# Side-chain requirements of a nanobody against a Nocardia DUF4258 protein

The target was a DUF4258 domain-containing protein from Nocardia, possibly a single domain of it.

Target sequence: MGRGGDGPPGTKVGPAATDADREALIHELQQAGVKFDPDKLVRIGRNADGKIIFLEQGNPRAGLQHVLSHANDFANKGIPENEIADVVMKAVTQGERVGVSGRDRPIYQIMHNGTLIRVAVTVGSNGFIVGANPVS

Starting nanobody: EVQLVESGGGLVQAGGSLRLSCAASGFTVSTKFMYWYRQAPGKEREWVAAIDRGGSTEYADSVKGRFTISRDNSKNTVYLQMNSLKPEDTAVYYCNVFIPLRDGTVKEYWGQGTQVTVSS

Co-folded model of the target and the binder:
Amino acid sequence: MGRGGDGPPGTKVGPAATDADREALIHELQQAGVKFDPDKLVRIGRNADGKIIFLEQGNPRAGLQHVLSHANDFANKGIPENEIADVVMKAVTQGERVGVSGRDRPIYQIMHNGTLIRVAVTVGSNGFIVGANPVS
Amino acid sequence: EVQLVESGGGLVQAGGSLRLSCAASGFTVSTKFMYWYRQAPGKEREWVAAIDRGGSTEYADSVKGRFTISRDNSKNTVYLQMNSLKPEDTAVYYCNVFIPLRDGTVKEYWGQGTQVTVSS
């Protein structure tokens, strides 16, 4: 089985690339009993360990709304607001683990638009992205 | 023990080409992002190129279109093909990797570097 093309929907590492991949991952979360609102889902993907990671619209304390509280920090790294969700998903699903922020907050490094970007991402046990911010 | 050993540097005329090698031991290059950096005299070390676990590549704007990062998994080696060299490319070139340790920290490794000098 090669990885030069596509595997079955929902098995690829990284952000969901097609509607079929997205729907397969949503179905898997629902079958596992994970509570989330599909109508508020911003991004979904699979990390290198095979775990589903997802970003909801959220609120001021968790999810995309919370991530966007760091929009100025992202902008200082050359990441406009409309790219933040994609950068965060790429970091947590495809990024290289390069350190830890605080006690247990992983730092990922990704390649983005001709630069290296480091992002600390907090993920809940069910795969929900709680928060993210760029780091040095 | 993790080690990175760069080679292939030298003196070359502007417009020429060089291929750098980074032989890795103590880990498998295909399981990690691998990076090339360079440092010119009196300047900060700067990122040049990266290759991710899936083989996707990215480049600093200053080298895009002229440099190519690649790897040969059978030799556990990463390469930097440098074409259309300019005097501004003169630097010591380093390869770099991050390795998670058992205690949960992540250690950064660098090779000794290889000198590239581009004459005008």
């Amino acid at each position: 089985m090669g990885r030069g093309g596509d595997g079955p929907p929902g098995t690829k590492v990284g952000p969901a690339a097609t509607d079929a991949d997205r729907e397969a991952l949503i179905h898997e979360l629902q079958q596992a009993g994970v509570k989330f609102d599909p109508d508020k889902l911003v991004r979904i993907g699979r990390n290198a360990d095979g775990k589903i990671i997802f970003l909801e619209q959220g609120n001021p304390r968790a999810g995309l709304q919370h991530v966007l509280s760091h929009a100025n920090d992202f902008a200082n790294k050359g990441i406009p607001e409309n790219e933040i969700a994609d950068v965060v998903m790429k970091a947590v699903t495809q990024g290289e683990r390069v350190g830890v922020s605080g006690r247990d907050r992983p730092i990922y490094q990704i390649m983005h638009n001709g630069t290296l970007i480091r992002v600390a991402v907090t993920v809940g046990s069910n795969g929900f992205i709680v928060g993210a911010n760029p780091v040095s | 023990e993790v080690q990175l050993v760069e080679s292939g540097g030298g003196l070359v005329q502007a417009g020429g080409s060089l291929r750098l090698s980074c032989a890795a031991s103590g880990f498998t290059v295909s399981t990690k992002f691998m990076y090339w950096y360079r440092q010119a005299p009196g300047k900060e070390r700067e990122w040049v190129a990266a290759i991710d676990r899936g083989g996707s590549t990215e480049y600093a704007d200053s080298v895009k279109g002229r440099f190519t990062i690649s790897r040969d998994n059978s030799k556990n080696t990463v390469y930097l093909q440098m074409n259309s060299l300019k005097p501004e490319d003169t630097a010591v070139y380093y390869c770099n990797v991050f390795i998670p340790l058992r205690d949960g920290t992540v250690k950064e490794y660098w090779g000794q570097g290889t000198q590239v000098t581009v004459s005008s």

The target site comprised strand residues Glu96–Gly99, Gln109–Met111, Thr115, Leu116 and Arg118, together with helical Gln94 and loop residues Gly95 and Gly114. Numbering is sequential along each chain, not by an antibody scheme. All structures and binding effects were computed, and none was measured. Every substitution was in the nanobody, and the starting design was the first lead.

## 1. E58R and F98M

Glu58 in CDR2 lay against target Met111 and Gly114, hydrogen-bonding to the latter's backbone, while Phe98 in CDR3 rested on target Val98. After E58R and F98M, the binder was predicted to bind far more loosely. No reliable pose emerged, and either the charge reversal or the lost ring could have been responsible.

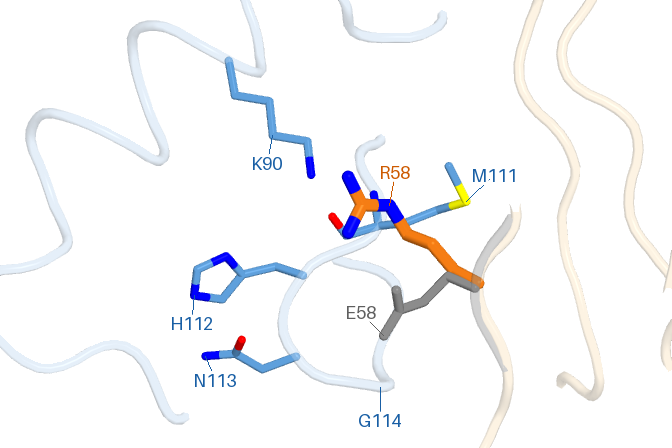
E58R overlaid on the lead's pose near target Met111 and Gly114, with the old side chain gray, the new orange and the target blue. Only one of the repeated predictions is pictured each time, with dashes for its possible hydrogen bonds; only those that persist from model to model count as bonds in the text.

## 2. Y35S and S56T

Tyr35 in CDR1 hydrogen-bonded to target Gln109 and packed against Leu116; Ser56 in CDR2 only grazed Met111. Together, Y35S and S56T greatly worsened predicted binding. The complex could not be placed confidently, perhaps because serine is too short to present its hydroxyl where tyrosine did.

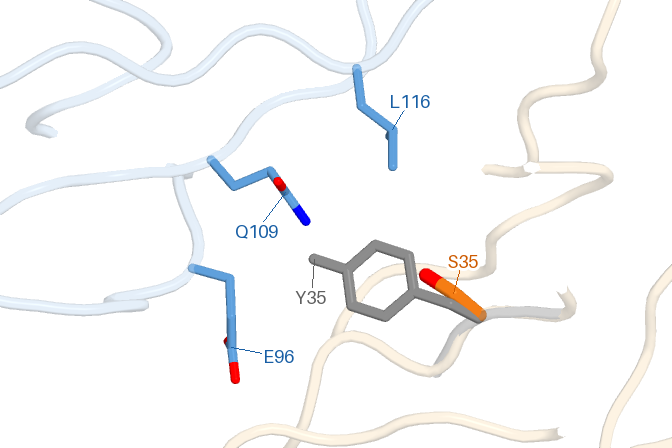
Y35S overlaid on the lead's pose near target Glu96, Gln109 and Leu116.

## 3. F33L and D52A

Phe33 in CDR1 covered target Gly95 and Glu96, and Asp52 in CDR2 leaned on Met111. For this binder, F33L with D52A was expected to hinder binding severely. No dependable arrangement was found; shrinking both side chains may have left too little contact surface.

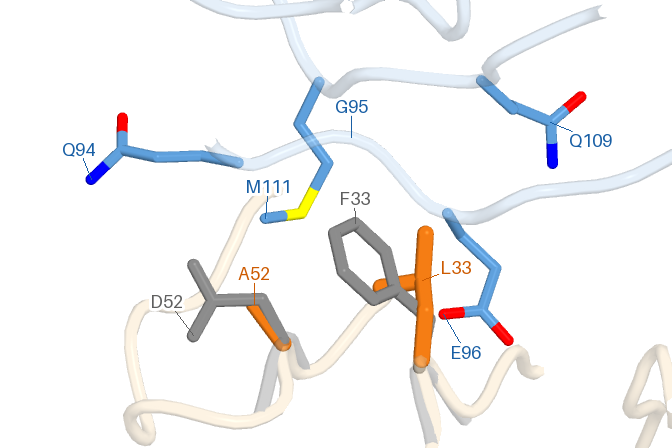
F33L and D52A overlaid on the lead's pose near target Gly95, Glu96 and Met111.

## 4. F33L and A50Y

This variant paired the same replacement of Phe33 with enlargement of Ala50, a CDR2 residue touching target Met111. The binder with F33L and A50Y was a far weaker predicted hit than the current lead. Its pose was uncertain, and crowding by tyrosine may have compounded removal of the phenyl ring.

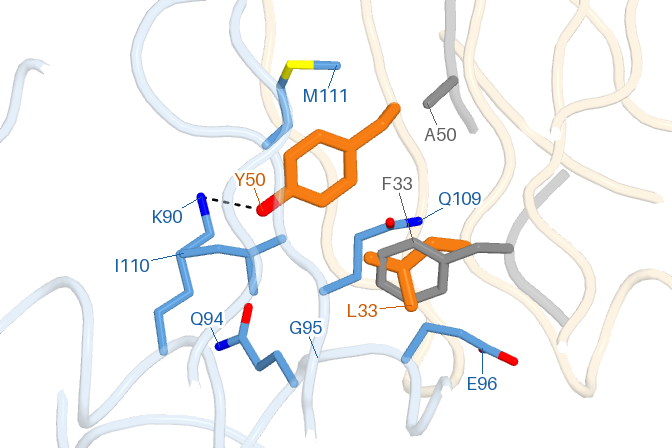
F33L and A50Y near target Gly95, Glu96 and Met111.

## 5. K32R and D103S

Lys32 in CDR1 brushed target Glu96, whereas Asp103 in CDR3 had no stable contact. K32R and D103S pushed predicted binding upward, and the variant became the current lead. Neither new residue held a steady contact, and binder Arg53 lost its hydrogen bond to the backbone of target Gly95, so the contacts did not explain the gain.

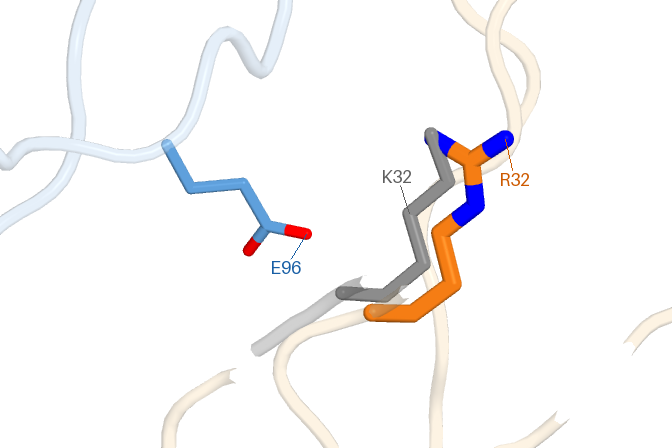
K32R near target Glu96.

## 6. F33W and F98A

In the current lead, Phe33 and Phe98 both met target Glu96, and Phe98 also met Val98. The result of F33W with F98A was much poorer predicted binding. No convincing pose remained. Tryptophan may have been too bulky, or alanine too small to cover the target's valine.

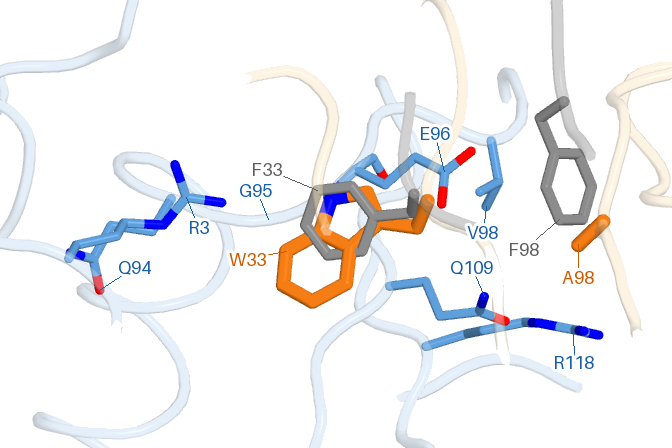
F33W and F98A near target Glu96 and Val98.

## 7. Y35F and V106I

Tyr35 now hydrogen-bonded to target Glu96 and Gln109 and packed against Glu96 and Leu116. Val106 in CDR3 lay on target Arg97 and Val98. After Y35F and V106I, the binder was expected to bind much more loosely. Its placement was unresolved. Phenylalanine lacks the hydrogen-bonding hydroxyl, a plausible cause, although isoleucine's extra carbon could also have mattered.

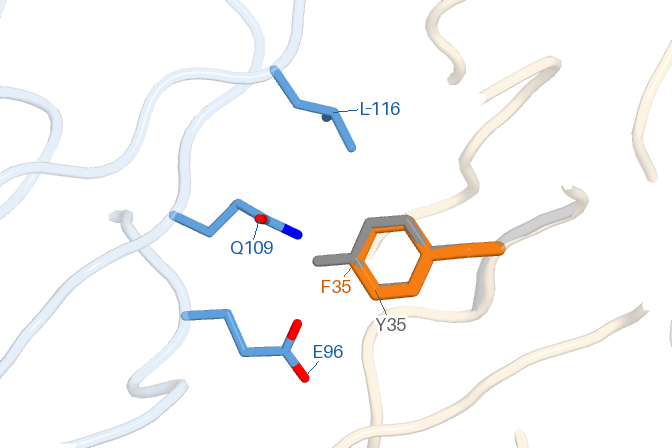
Y35F overlaid on the lead's pose near target Glu96, Gln109 and Leu116.

## 8. Y35S and V106I

The same two positions, bridging target Glu96, Gln109 and Leu116 and covering Arg97 and Val98, were changed again. Y35S with V106I sharply worsened modelled binding. No trustworthy pose appeared. Both variants containing Ile106 also lacked Tyr35, so isoleucine's own effect remained unknown.

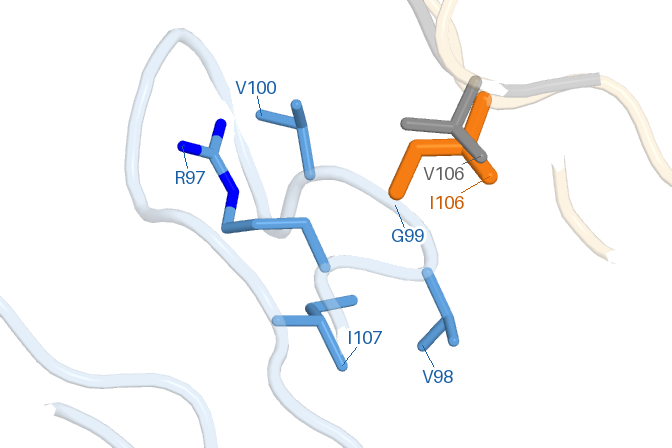
V106I overlaid on the lead's pose near target Arg97, Val98 and Gly99.

## 9. F33I and F98V

This variant put branched aliphatic residues in place of the two rings touching target Glu96 and Val98. For this binder, F33I and F98V strongly hindered predicted binding. The pose was again indeterminate, suggesting that hydrophobicity might not replace a broad aromatic face.

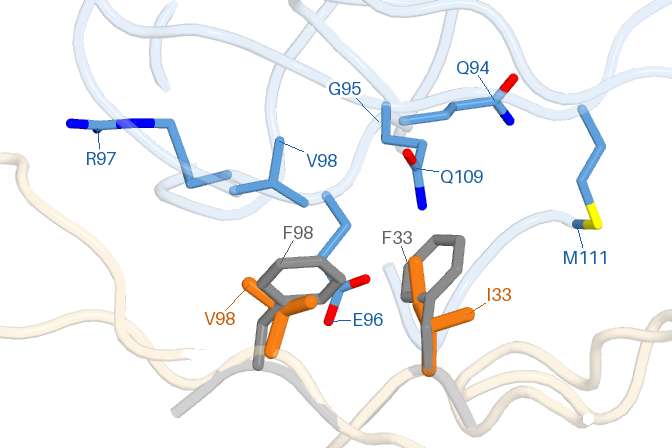
F98V and F33I overlaid on the lead's pose near target Glu96 and Val98.

## 10. E58A and I99L

Glu58 still touched target Met111 and hydrogen-bonded to the Gly114 backbone; Ile99 in CDR3 made no lasting contact. The binder with E58A and I99L was a stronger predicted hit and became the current lead, retaining Arg32 and Ser103.

Ala58 gave up the hydrogen bond but packed against target Met111, Gly114 and Thr115, while Leu99 made no steady contact. Binder Phe33 gained a backbone hydrogen bond to target Glu96, Arg53 regained its bond to Gly95, and Ala50 shifted from Met111 to Leu116. A small residue at 58 may have allowed closer seating, although Leu99 could have contributed indirectly.

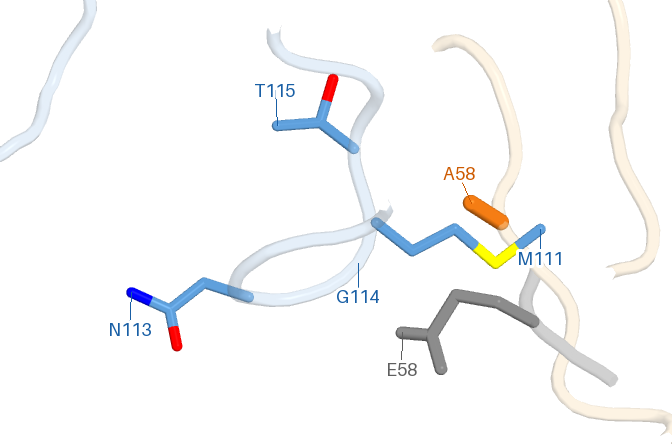
E58A near target Met111, Gly114 and Thr115.

## 11. Y35F and F98Y

Tyr35 bonded to target Gln109 and packed against it and Leu116, while Phe98 contacted Val98. Removing one hydroxyl and adding another through Y35F and F98Y pushed predicted binding steeply downward. No pose was secure. As in variant 7, losing the hydrogen bond to Gln109 was a plausible cause.

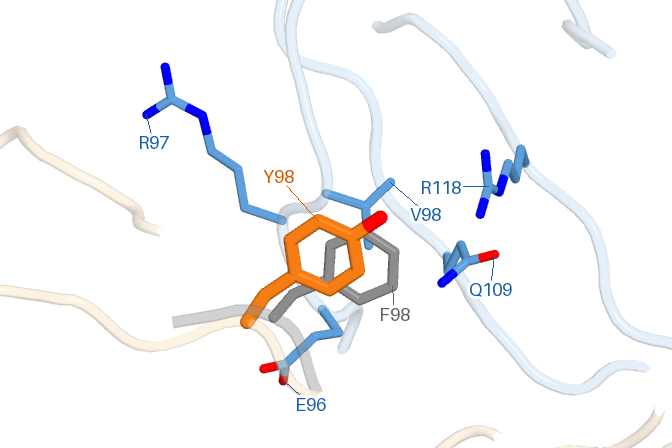
F98Y near target Val98, Gln109 and Arg118.

## 12. F33W and A58E

Phe33 held target Glu96 through packing and a backbone hydrogen bond, and Ala58 sat against Met111, Gly114 and Thr115. F33W with A58E gave far poorer computed binding. The complex was poorly defined. Because earlier leads had accommodated Glu58, the larger tryptophan ring was the likelier problem.

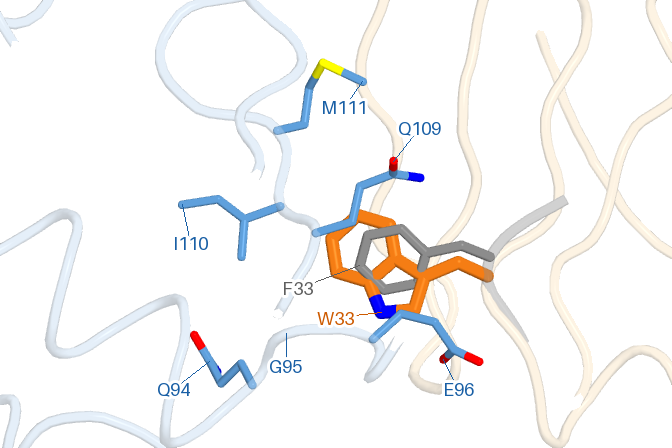
F33W near target Gly95, Glu96 and Met111.

## 13. F98V and V106T

Phe98 and Val106 flanked target Val98, with Val106 also reaching Arg97. After F98V and V106T, binding was predicted to be much looser. No credible pose was obtained; one smaller and one more polar side chain may have weakened this hydrophobic patch.

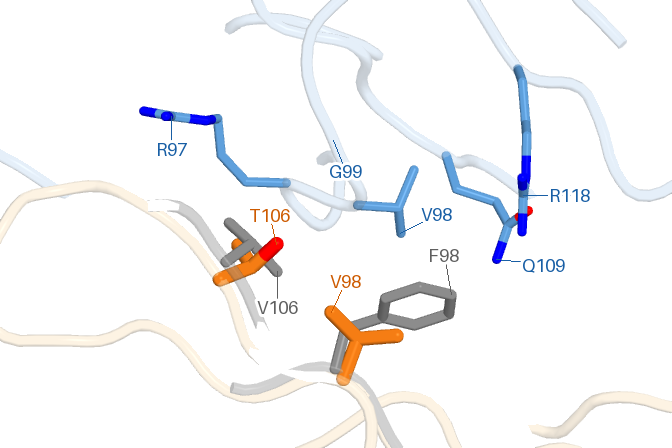
F98V and V106T near target Arg97 and Val98.

## 14. T57R and F98Y

Thr57 in CDR2 only skimmed target Met111, and Phe98 rested on Val98. T57R and F98Y left predicted binding about the same, and the current lead was kept. Arg57 remained peripheral, while Tyr98 preserved the Val98 contact and added a hydrogen bond to target Arg118. Retaining the ring probably made this tolerable, which pointed to Y35F as the main liability in variant 11.

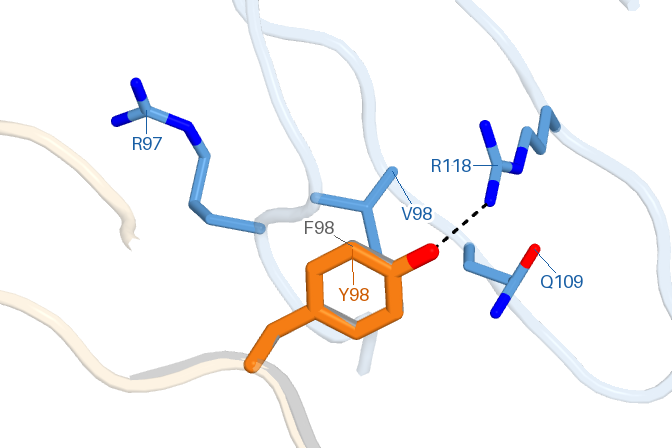
F98Y near target Val98 and Arg118.

## 15. F33L and S56N

Phe33 engaged target Glu96, whereas Ser56 scarcely reached Met111. For this binder, F33L with S56N was predicted to hinder binding greatly. No firm pose resulted. Leu33 had now fared badly with three different partners, implicating the loss of phenylalanine.

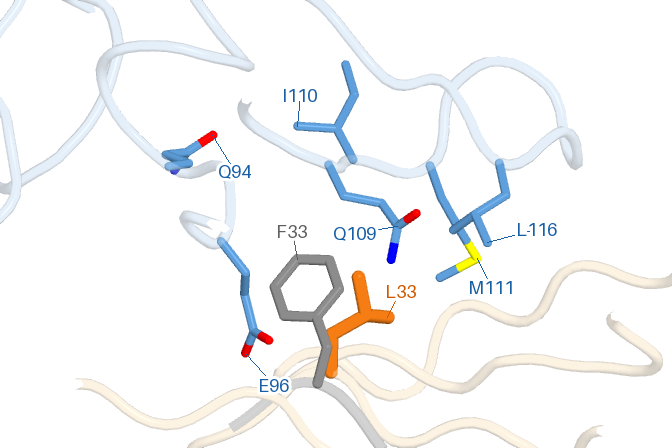
F33L near target Glu96, Gln109 and Met111.

## 16. Y35R and A58I

Tyr35 spanned target Gln109 and Leu116, and Ala58 adjoined Met111, Gly114 and Thr115. The binder with Y35R and A58I was a much weaker predicted hit than the current lead. Its orientation was unsettled. Flexible arginine may have imitated tyrosine poorly, and branched isoleucine may have crowded the Gly114 loop.

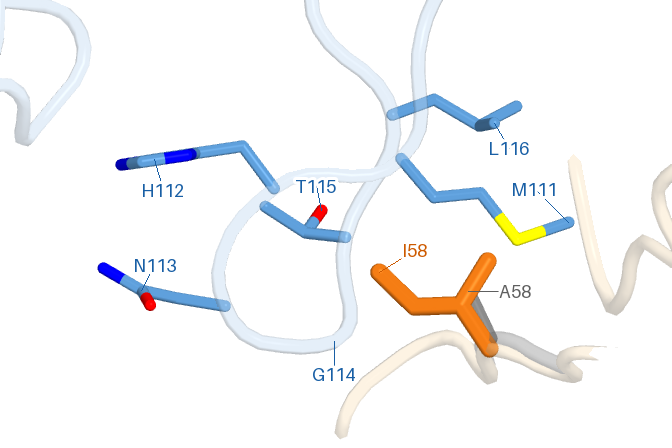
A58I overlaid on the lead's pose near target Met111, Gly114 and Thr115.

## 17. F33H and Y35T

This variant changed both CDR1 aromatics, Phe33 on target Glu96 and Tyr35 on Gln109 and Leu116. F33H and Y35T pushed predicted binding far downward. His33 still packed against Glu96 but lacked the backbone hydrogen bond. Thr35 merely grazed Gln109, and neither it nor Ala50 packed against Leu116, suggesting that the centre of the interface had loosened.

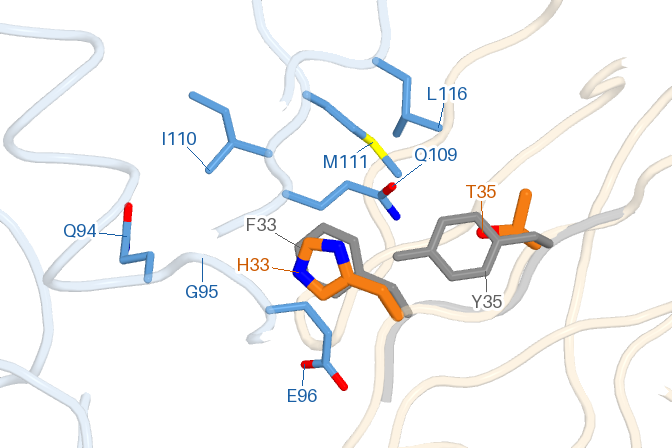
F33H and Y35T near target Glu96, Gln109 and Leu116.

## The final design

The best design was variant 10, carrying K32R, E58A, I99L and D103S. Its predicted binding was far better than that of the start, with moderate confidence in the interface. In the final model, Arg32 formed a salt bridge with target Glu96, a contact not seen when it was introduced.

Final sequence: EVQLVESGGGLVQAGGSLRLSCAASGFTVSTRFMYWYRQAPGKEREWVAAIDRGGSTAYADSVKGRFTISRDNSKNTVYLQMNSLKPEDTAVYYCNVFLPLRSGTVKEYWGQGTQVTVSS

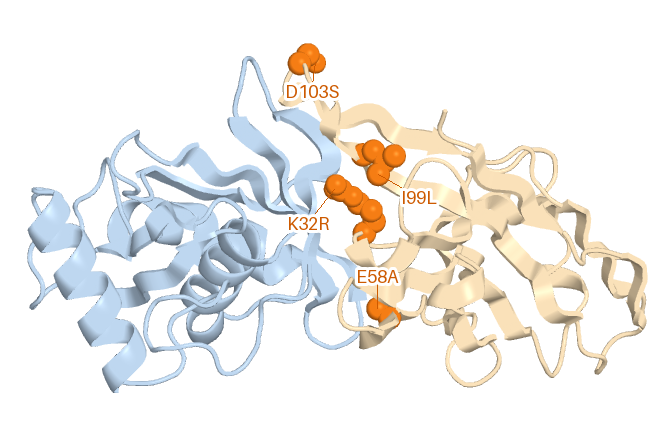
The final complex, with the target pale blue, the binder pale orange and side chains differing from the start as orange spheres.

## What the predictions favored

Since substitutions came in pairs, these preferences were inferred. The predictions favored phenylalanine at binder position 33 against target Glu96, and tyrosine at 35 to bond with Gln109 and cover Leu116. Every variant replacing either was predicted to bind far worse. Position 98 appeared to need an aromatic ring, phenylalanine or tyrosine, on target Val98, supported by binder Val106.

Around this core, binder Arg32 and Arg53 complemented target Glu96, and Arg53 also bonded to the Gln94 and Gly95 backbone. Binder Trp47 and Ala50 covered target Leu116, Asp52 met Met111, and a small Ala58 suited the Gly114 loop. The changes to avoid were resizing Phe33, removing the hydroxyl or reach of Tyr35, making position 98 aliphatic and, less certainly, adding bulk at 50 or 58.